The target was a STAS/SEC14 domain-containing protein from Sphingomonadales: MPHSVSHSIQFDAERKLLDLRIGGLVSPEDAAWIGEELRAAIRALGPDVGKHVTLYDASGVHVVPQETVELIKSTLDNPAVRALWARKVAFVVSTALARLQAQRLREVRPDIGIFDDRAEAIAWLMEE

The starting design was a 63-residue minibinder: SEAEERAFRAIAPFFSEPFQEDMRKEQREDPKEFRKMLREVYALGDEGSGDLAAYLRENLPPQ

Here is the predicted structure of the unmutated complex.
């Protein structure tokens, strides 16, 4: 289907980097399923939860439905999810609209980094 | 400009009111990025496919 979501989740144990790549159209349902998969990967880190950093490479996403943004915000604000927060979070976006949508997430987590270059985002995540 | 204002008002209902205010703030503080964003939305309506693109084509005036 030409509008299906694509995603991958990988973990670099050496850098404690959780690497999510996502593309296409991300419905609220897709965001929920990907979020559950991501949280399962985070829980698998055990004592490293909170010591990891997370990259959301959304450069393949031009825009999401507003309901998707609201779902992500409400999920982040949930206390059970809050307990799983990474030490640092970065988004990579490729459009002005996606940048503004990512900036909305700062209402819940103000220290989110937002970048248009993947290498810059990773370098920023590696800073102490 | 009045053309930019008409373009924004055509797309605004697609977005929530808090997000519309973010777009207005962008318009005031970084007009070049605001214009890029408008072009991106209209390009998605013109050239994109899927439910979001179809909605935009149905609801946006031609550029």
């Amino acid at each position: 289907m030409p509008h299906s979501v694509s995603h991958s989740i990988q973990f670099d144990a050496e850098r404690k980097l959780l690497d999510l790549r996502i593309g296409g159209l991300v419905s609220p349902e897709d965001a929920a399923w990907i979020g559950e998969e991501l949280r399962a990967a985070i829980r698998a880190l055990g004592p490293d939860v909170g010591k990891h950093v997370t990259l959301y490479d959304a450069s393949g996403v031009h825009v999401v439905p507003q309901e998707t943004v609201e779902l992500i915000k409400s999920t982040l604000d949930n206390p059970a999810v809050r307990a799983l927060w990474a030490r640092k979070v970065a988004f990579v976006v490729s459009t002005a609209l996606a940048r503004l949508q990512a900036q909305r997430l700062r209402e819940v987590r103000p220290d989110i980094g937002i970048f248009d270059d993947r290498a810059e985002a990773i370098a920023w995540l590696m800073e102490e | 400009s009045e053309a930019e204002e008409r373009a924004f008002r055509a797309i605004a209902p697609f977005f929530s009111e808090p997000f519309q205010e973010d777009m207005r703030k962008e318009q005031r503080e970084d007009p070049k990025e605001f214009r890029k964003m408008l072009r991106e939305v209209y390009a998605l309506g013109d050239e994109g496919s899927g439910d979001l693109a179809a909605y935009l084509r149905e609801n946006l005036p031609p550029q």

The target site combined loop residues, including Gly24, Leu25, Ser27 and His62 through Pro65, with helical ones, including Pro28, Glu29, Gln66, Glu67, Leu97 and Gln101. It offered greasy side chains beside polar and acidic groups. All structures and outcomes here were computed, and only experiments could confirm them. Each mutant was compared with the parent sequence, the best design up to that point.

## Mutant 1: D22Y, S49Y, G50Q

D22Y in the binder's second helix, with the loop edits S49Y and G50Q, was predicted to diminish binding. Neither this mutant nor the start docked reliably, so contacts offered no explanation.

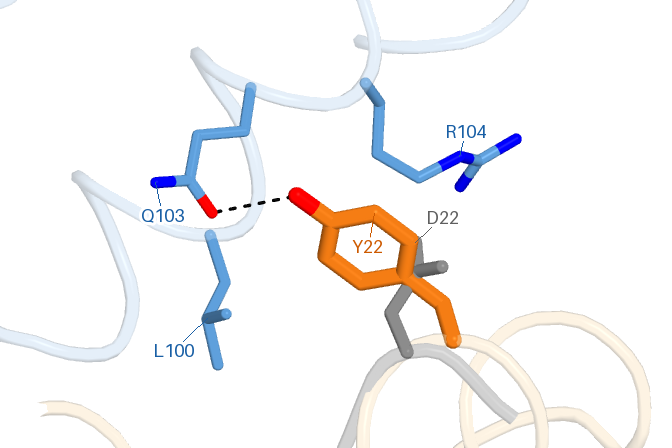
D22Y near target Leu100, Gln103 and Arg104, with the old side chain gray, the new one orange and target residues blue. The close-ups each come from a single predicted structure, whose polar contacts are dashed; the discussion ignores those that don't recur across predictions.

## Mutant 2: E26F

E26F ranked lower. It traded an acid on the second helix for an aromatic ring, but placement on the target stayed uncertain, leaving the cause unclear.

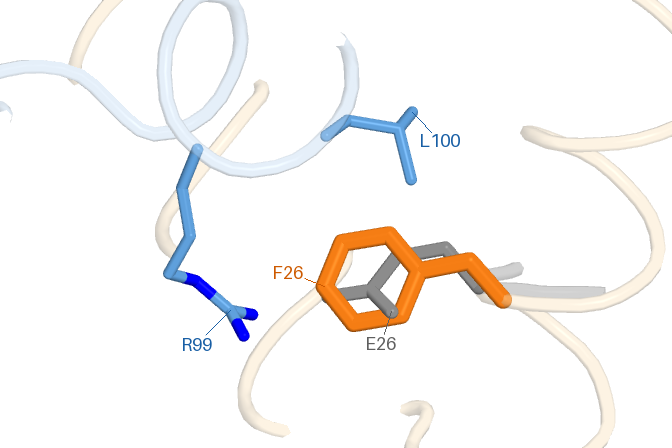
E26F near target Arg99 and Leu100.

## Mutant 3: L52F

With L52F, the modelled interface improved. A credible docking arrangement emerged, with Phe52 on the fourth helix resting against target Val63. The broader ring probably covered this hydrophobic spot better than leucine could. The edit entered the parent sequence.

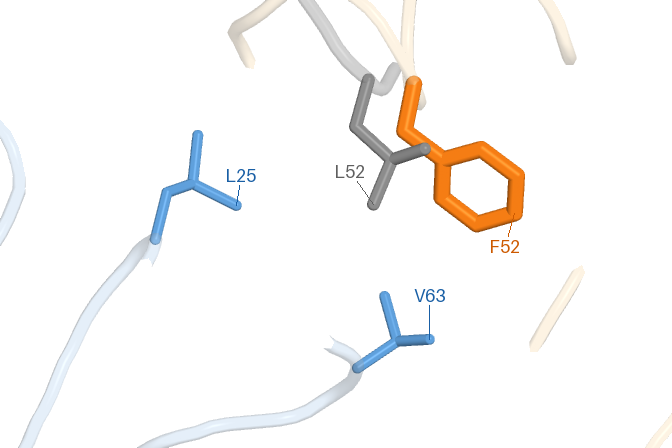
L52F beside target Leu25 and Val63.

## Mutant 4: S16Q, P18G, E33M

Together, S16Q, P18G and E33M were predicted to be very damaging. In the parent sequence, loop residue Ser16 had a backbone hydrogen bond to target Gln66, Pro18 grazed target Arg104, and Glu33 formed a salt bridge with target Arg99. The mutant no longer docked reliably. Methionine could not keep that bridge, and glycine may have loosened the second helix.

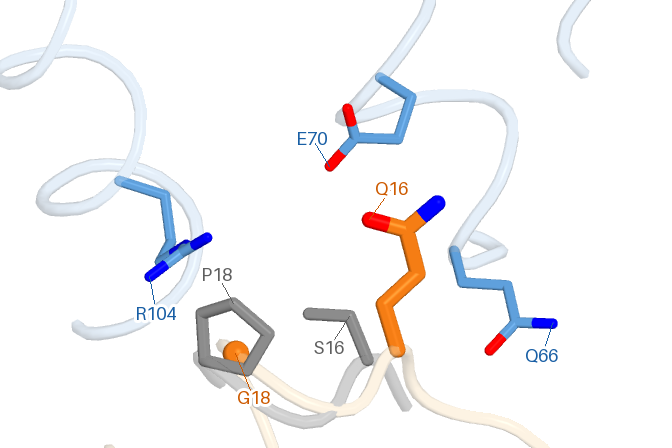
S16Q and P18G near target Gln66, Glu70 and Arg104.

## Mutant 5: F15Y, E26Q

The modelled interface deteriorated sharply with F15Y and E26Q. Loop residue Phe15 had leaned on target Val63, while Glu26 paired with target Arg99. Adding a hydroxyl at a greasy contact or neutralizing the acid could each explain why the placement became uncertain.

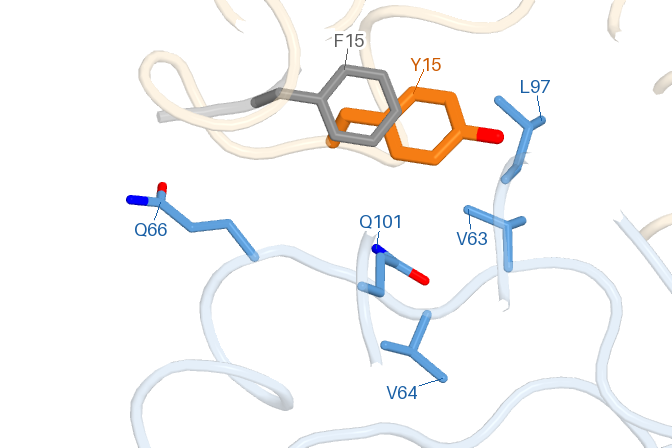
F15Y among target Val63, Val64, Gln66, Leu97 and Gln101.

## Mutant 6: F14Q, P18L

The pair F14Q and P18L ranked lower. Phe14, on the first helix, had only brushed target Gln66, as Pro18 had target Arg104. Such light contacts did little to explain the loss of dependable docking.

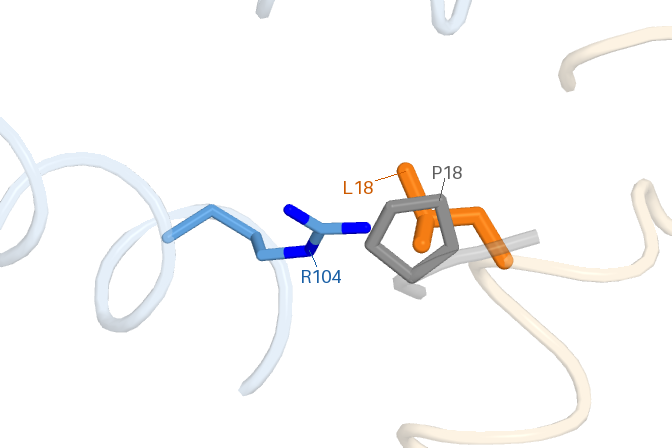
P18L near target Arg104.

## Mutant 7: F14M, E26A, E40D

Combining F14M, E26A and E40D was predicted to diminish binding greatly. Alanine removed the charge that paired Glu26 with target Arg99. Glu40, on the third helix, had lain against target Thr95 and hydrogen-bonded to the backbone of target Ala96, which the shorter aspartate might not reach. No trustworthy arrangement remained, and the effects could not be separated.

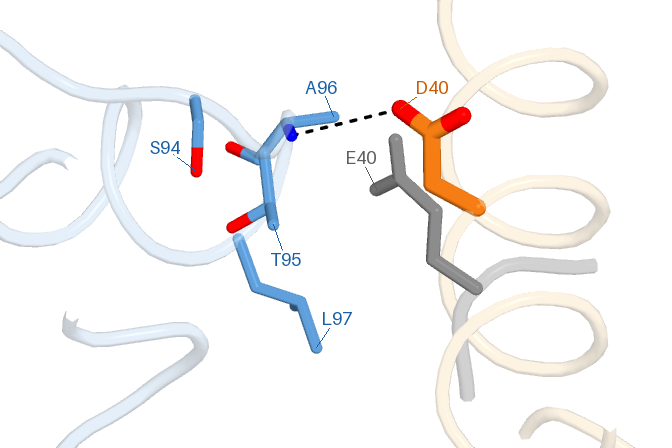
E40D near target Ser94, Thr95, Ala96 and Leu97.

## Mutant 8: S16H, E40L, S49M

S16H, E40L and S49M ranked far lower as a set, and docking became unreliable. Leucine could not reproduce Glu40's hydrogen bond to target Ala96, and histidine may have crowded the loop beside target Gln66. Ser49 had made no lasting target contact.

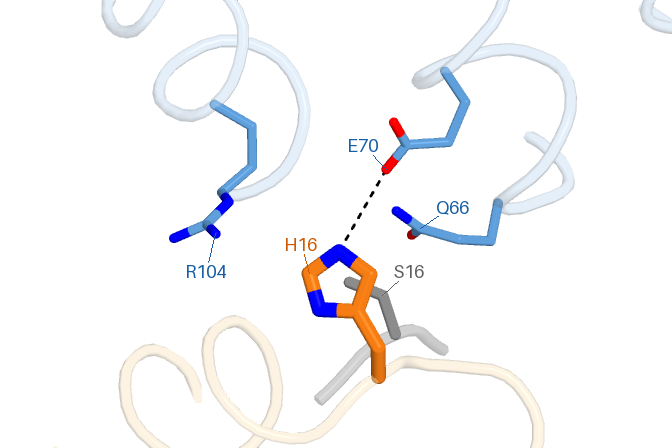
S16H near target Gln66, Glu70 and Arg104.

## Mutant 9: F14L, D22E

Introducing F14L and D22E was predicted to be highly damaging. Asp22 had nestled against target Arg104 in a salt bridge, while Phe14 just skimmed target Gln66. Although both edits preserved chemical character, the mutant had no convincing placement. Side-chain length or shape may have mattered at either position.

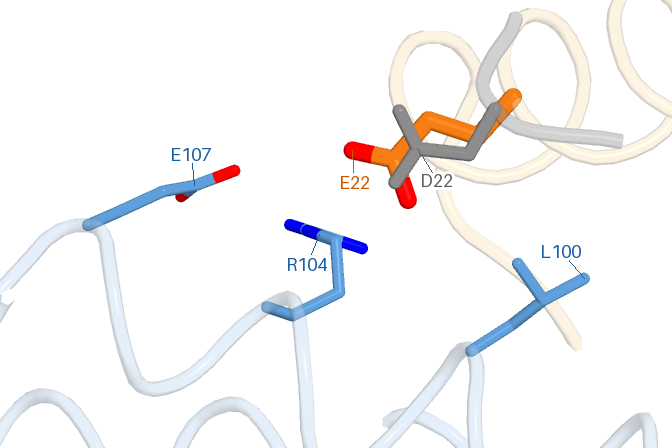
D22E near target Leu100, Arg104 and Glu107.

## Mutant 10: F19V

F19V was predicted to boost binding. Phe19, on the second helix, had contacted target Leu97, Leu100, Gln101 and Arg104, whereas valine kept only Arg104. However, binder Phe15 gained contact with target Gln101, and Pro18 settled against target Arg104. Trimming the ring apparently let its neighbors approach more closely. Val19 was carried forward.

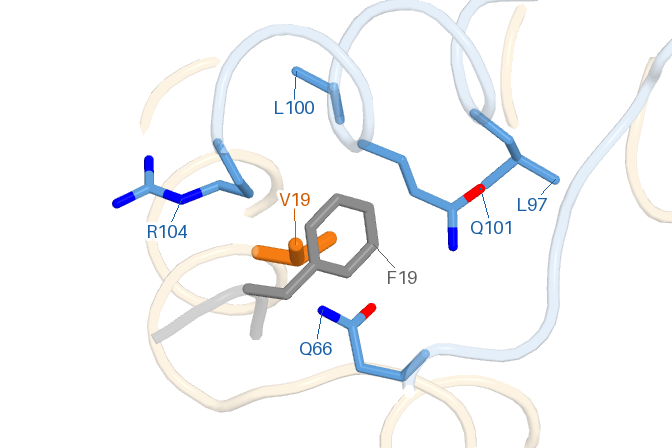
F19V among target Gln66, Leu97, Leu100, Gln101 and Arg104.

## Mutant 11: S16A

On its own, S16A made the modelled interface deteriorate severely. Ser16 had touched and hydrogen-bonded to target Gln66, and without its hydroxyl the binder found no reliable position. Together with the glutamine and histidine mutants, this suggested that the loop suited a side chain both small and polar.

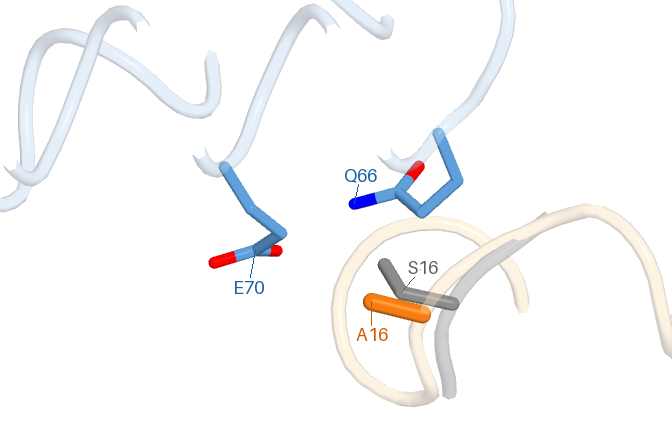
S16A near target Gln66 and Glu70.

## Mutant 12: L44V, E47N, Y55R

The trio L44V, E47N and Y55R was predicted to be advantageous. Arg55, on the fourth helix, formed a salt bridge with target Glu67, where tyrosine had made no consistent contact. On the third helix, Leu44 had pressed against target His62, while valine lightly touched target Leu25 and Val63. Position 47 stayed uninvolved.

Elsewhere, binder Asp22, Met23 and Glu33 gained packing with target Leu100, Leu97 and Ala96, respectively. Ser16's hydrogen bond to target Gln66, Glu33's bridge to target Arg99 and Glu40's contact with target Thr95 were lost. The new charge pair plausibly helped, but no edit was tested alone. All three joined the parent sequence.

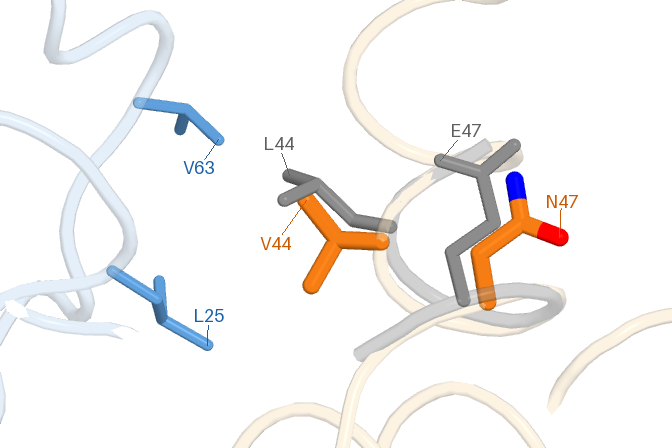
L44V and E47N near target Leu25 and Val63, with the old binder laid onto the new pose.

## Mutant 13: V19G, M37A

V19G with M37A ranked much lower. Val19 had rested on target Arg104, and Met37, on the third helix, had covered target Ala96, Leu97 and Leu100. Shrinking both probably stripped away too much nonpolar surface, and glycine may also have weakened its helix. The docking was no longer credible.

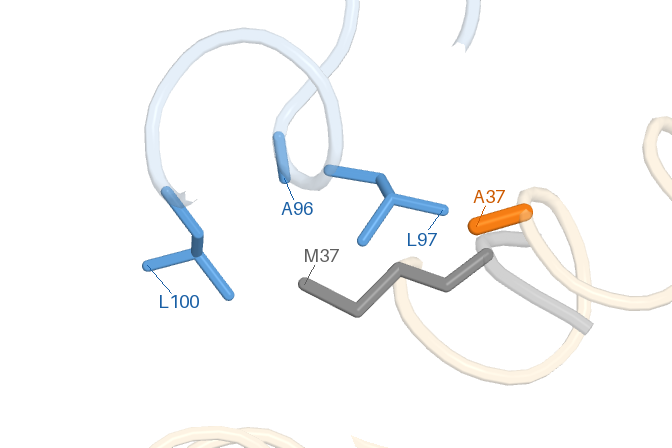
M37A near target Ala96, Leu97 and Leu100, with the mutant laid onto the parent's pose.

## Mutant 14: E40D, V44E

Binding was predicted to diminish with E40D and V44E. Glu40 had by now been lying against target His62 and hydrogen-bonding to it, but aspartate merely grazed target Thr95. Glu44 pressed on target Val63. Both the shortened reach and a charge against a hydrophobic residue were plausible costs.

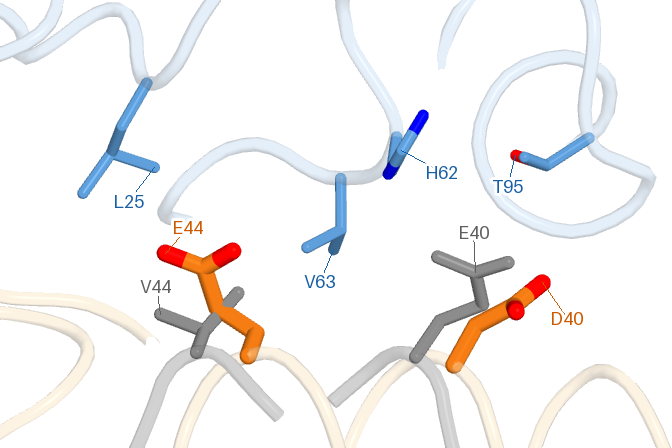
V44E and E40D near target Leu25, His62, Val63 and Thr95.

## Mutant 15: R9Q

R9Q was predicted to be tolerated, ranking about level with the parent sequence. Neither side chain at this first-helix position engaged the target consistently. The edit was not kept.

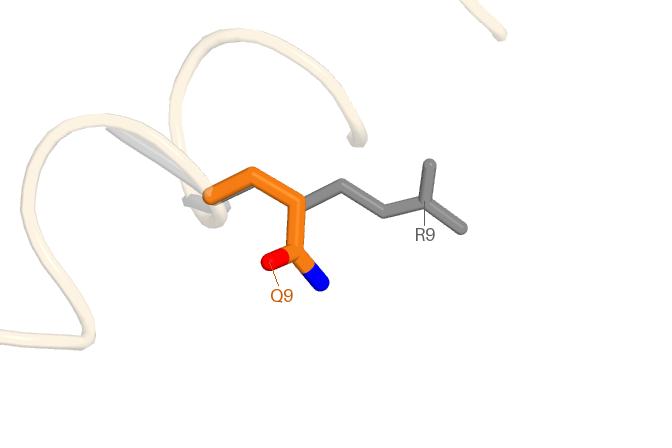
R9Q, with no target residue close enough to be drawn.

## Mutant 16: E33G, E58R

The modelled interface improved with E33G and E58R, and the binder shifted on the target. Glu33, on the third helix, had rested on target Ala96, whereas glycine just brushed target His62. Position 58, on the fourth helix, made no persistent contact before or after.

Binder Phe15 left target Leu97 and Gln101 for Val64 and Pro65, and Phe14 took over from Ser16 in making a backbone hydrogen bond to target Gln66. Removing the glutamate may have permitted this reseating, though Arg58 could have contributed. Both edits were kept.

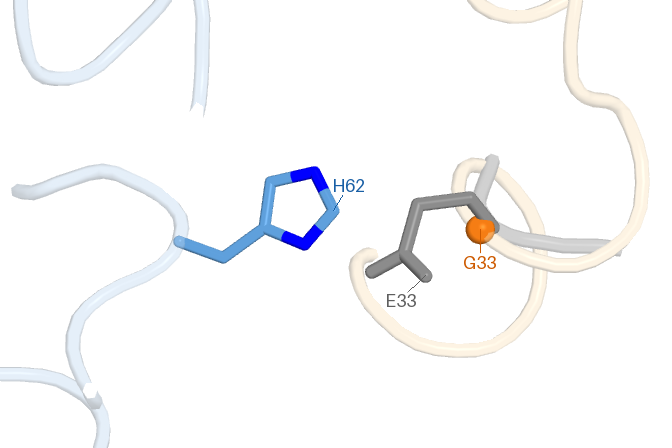
E33G near target His62, with the old binder laid onto the new pose.

## The best design

Mutant 16 was the overall best, carrying F19V, E33G, L44V, E47N, L52F, Y55R and E58R. It ranked far higher than the start, with a confidently predicted interface.

Its sequence was: SEAEERAFRAIAPFFSEPVQEDMRKEQREDPKGFRKMLREVYAVGDNGSGDFAARLRRNLPPQ

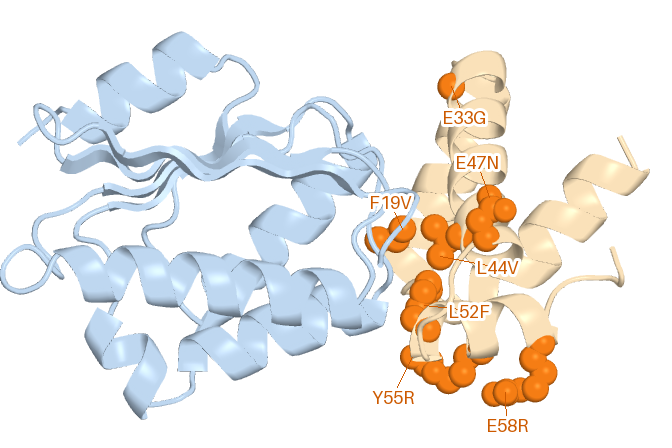
The final complex, with the target pale blue, the binder pale orange and side chains differing from the start as orange spheres.

## What the predictions favored

The predictions favored hydrophobic cover for the target's loops. Binder Phe15 lay across target Val63, Val64 and Pro65, and Phe52 across target Ser27, Pro28 and Pro65. Met23 met target Val63 and Leu97, Met37 met target His62 and Val63, and Val41 and Val44 met target Leu25. At position 19, finally beside target Gln101, compact valine was preferred to phenylalanine.

Polar contacts completed the interface. The models favored small, polar Ser16 by target Gln66, which also bonded to Phe14's backbone, a long Glu40 reaching target Gly24 and Leu25, Glu26 hydrogen-bonding to target His62, and positive Arg55 opposite target Glu67.

Replacing Ser16 with alanine was the clearest thing to avoid. Combined edits also cautioned, less decisively, against shortening Glu40, charging position 44 or shrinking both Val19 and Met37. Binder Asp51 remained close to the like-charged target Glu29, a possible repulsion that was never tested.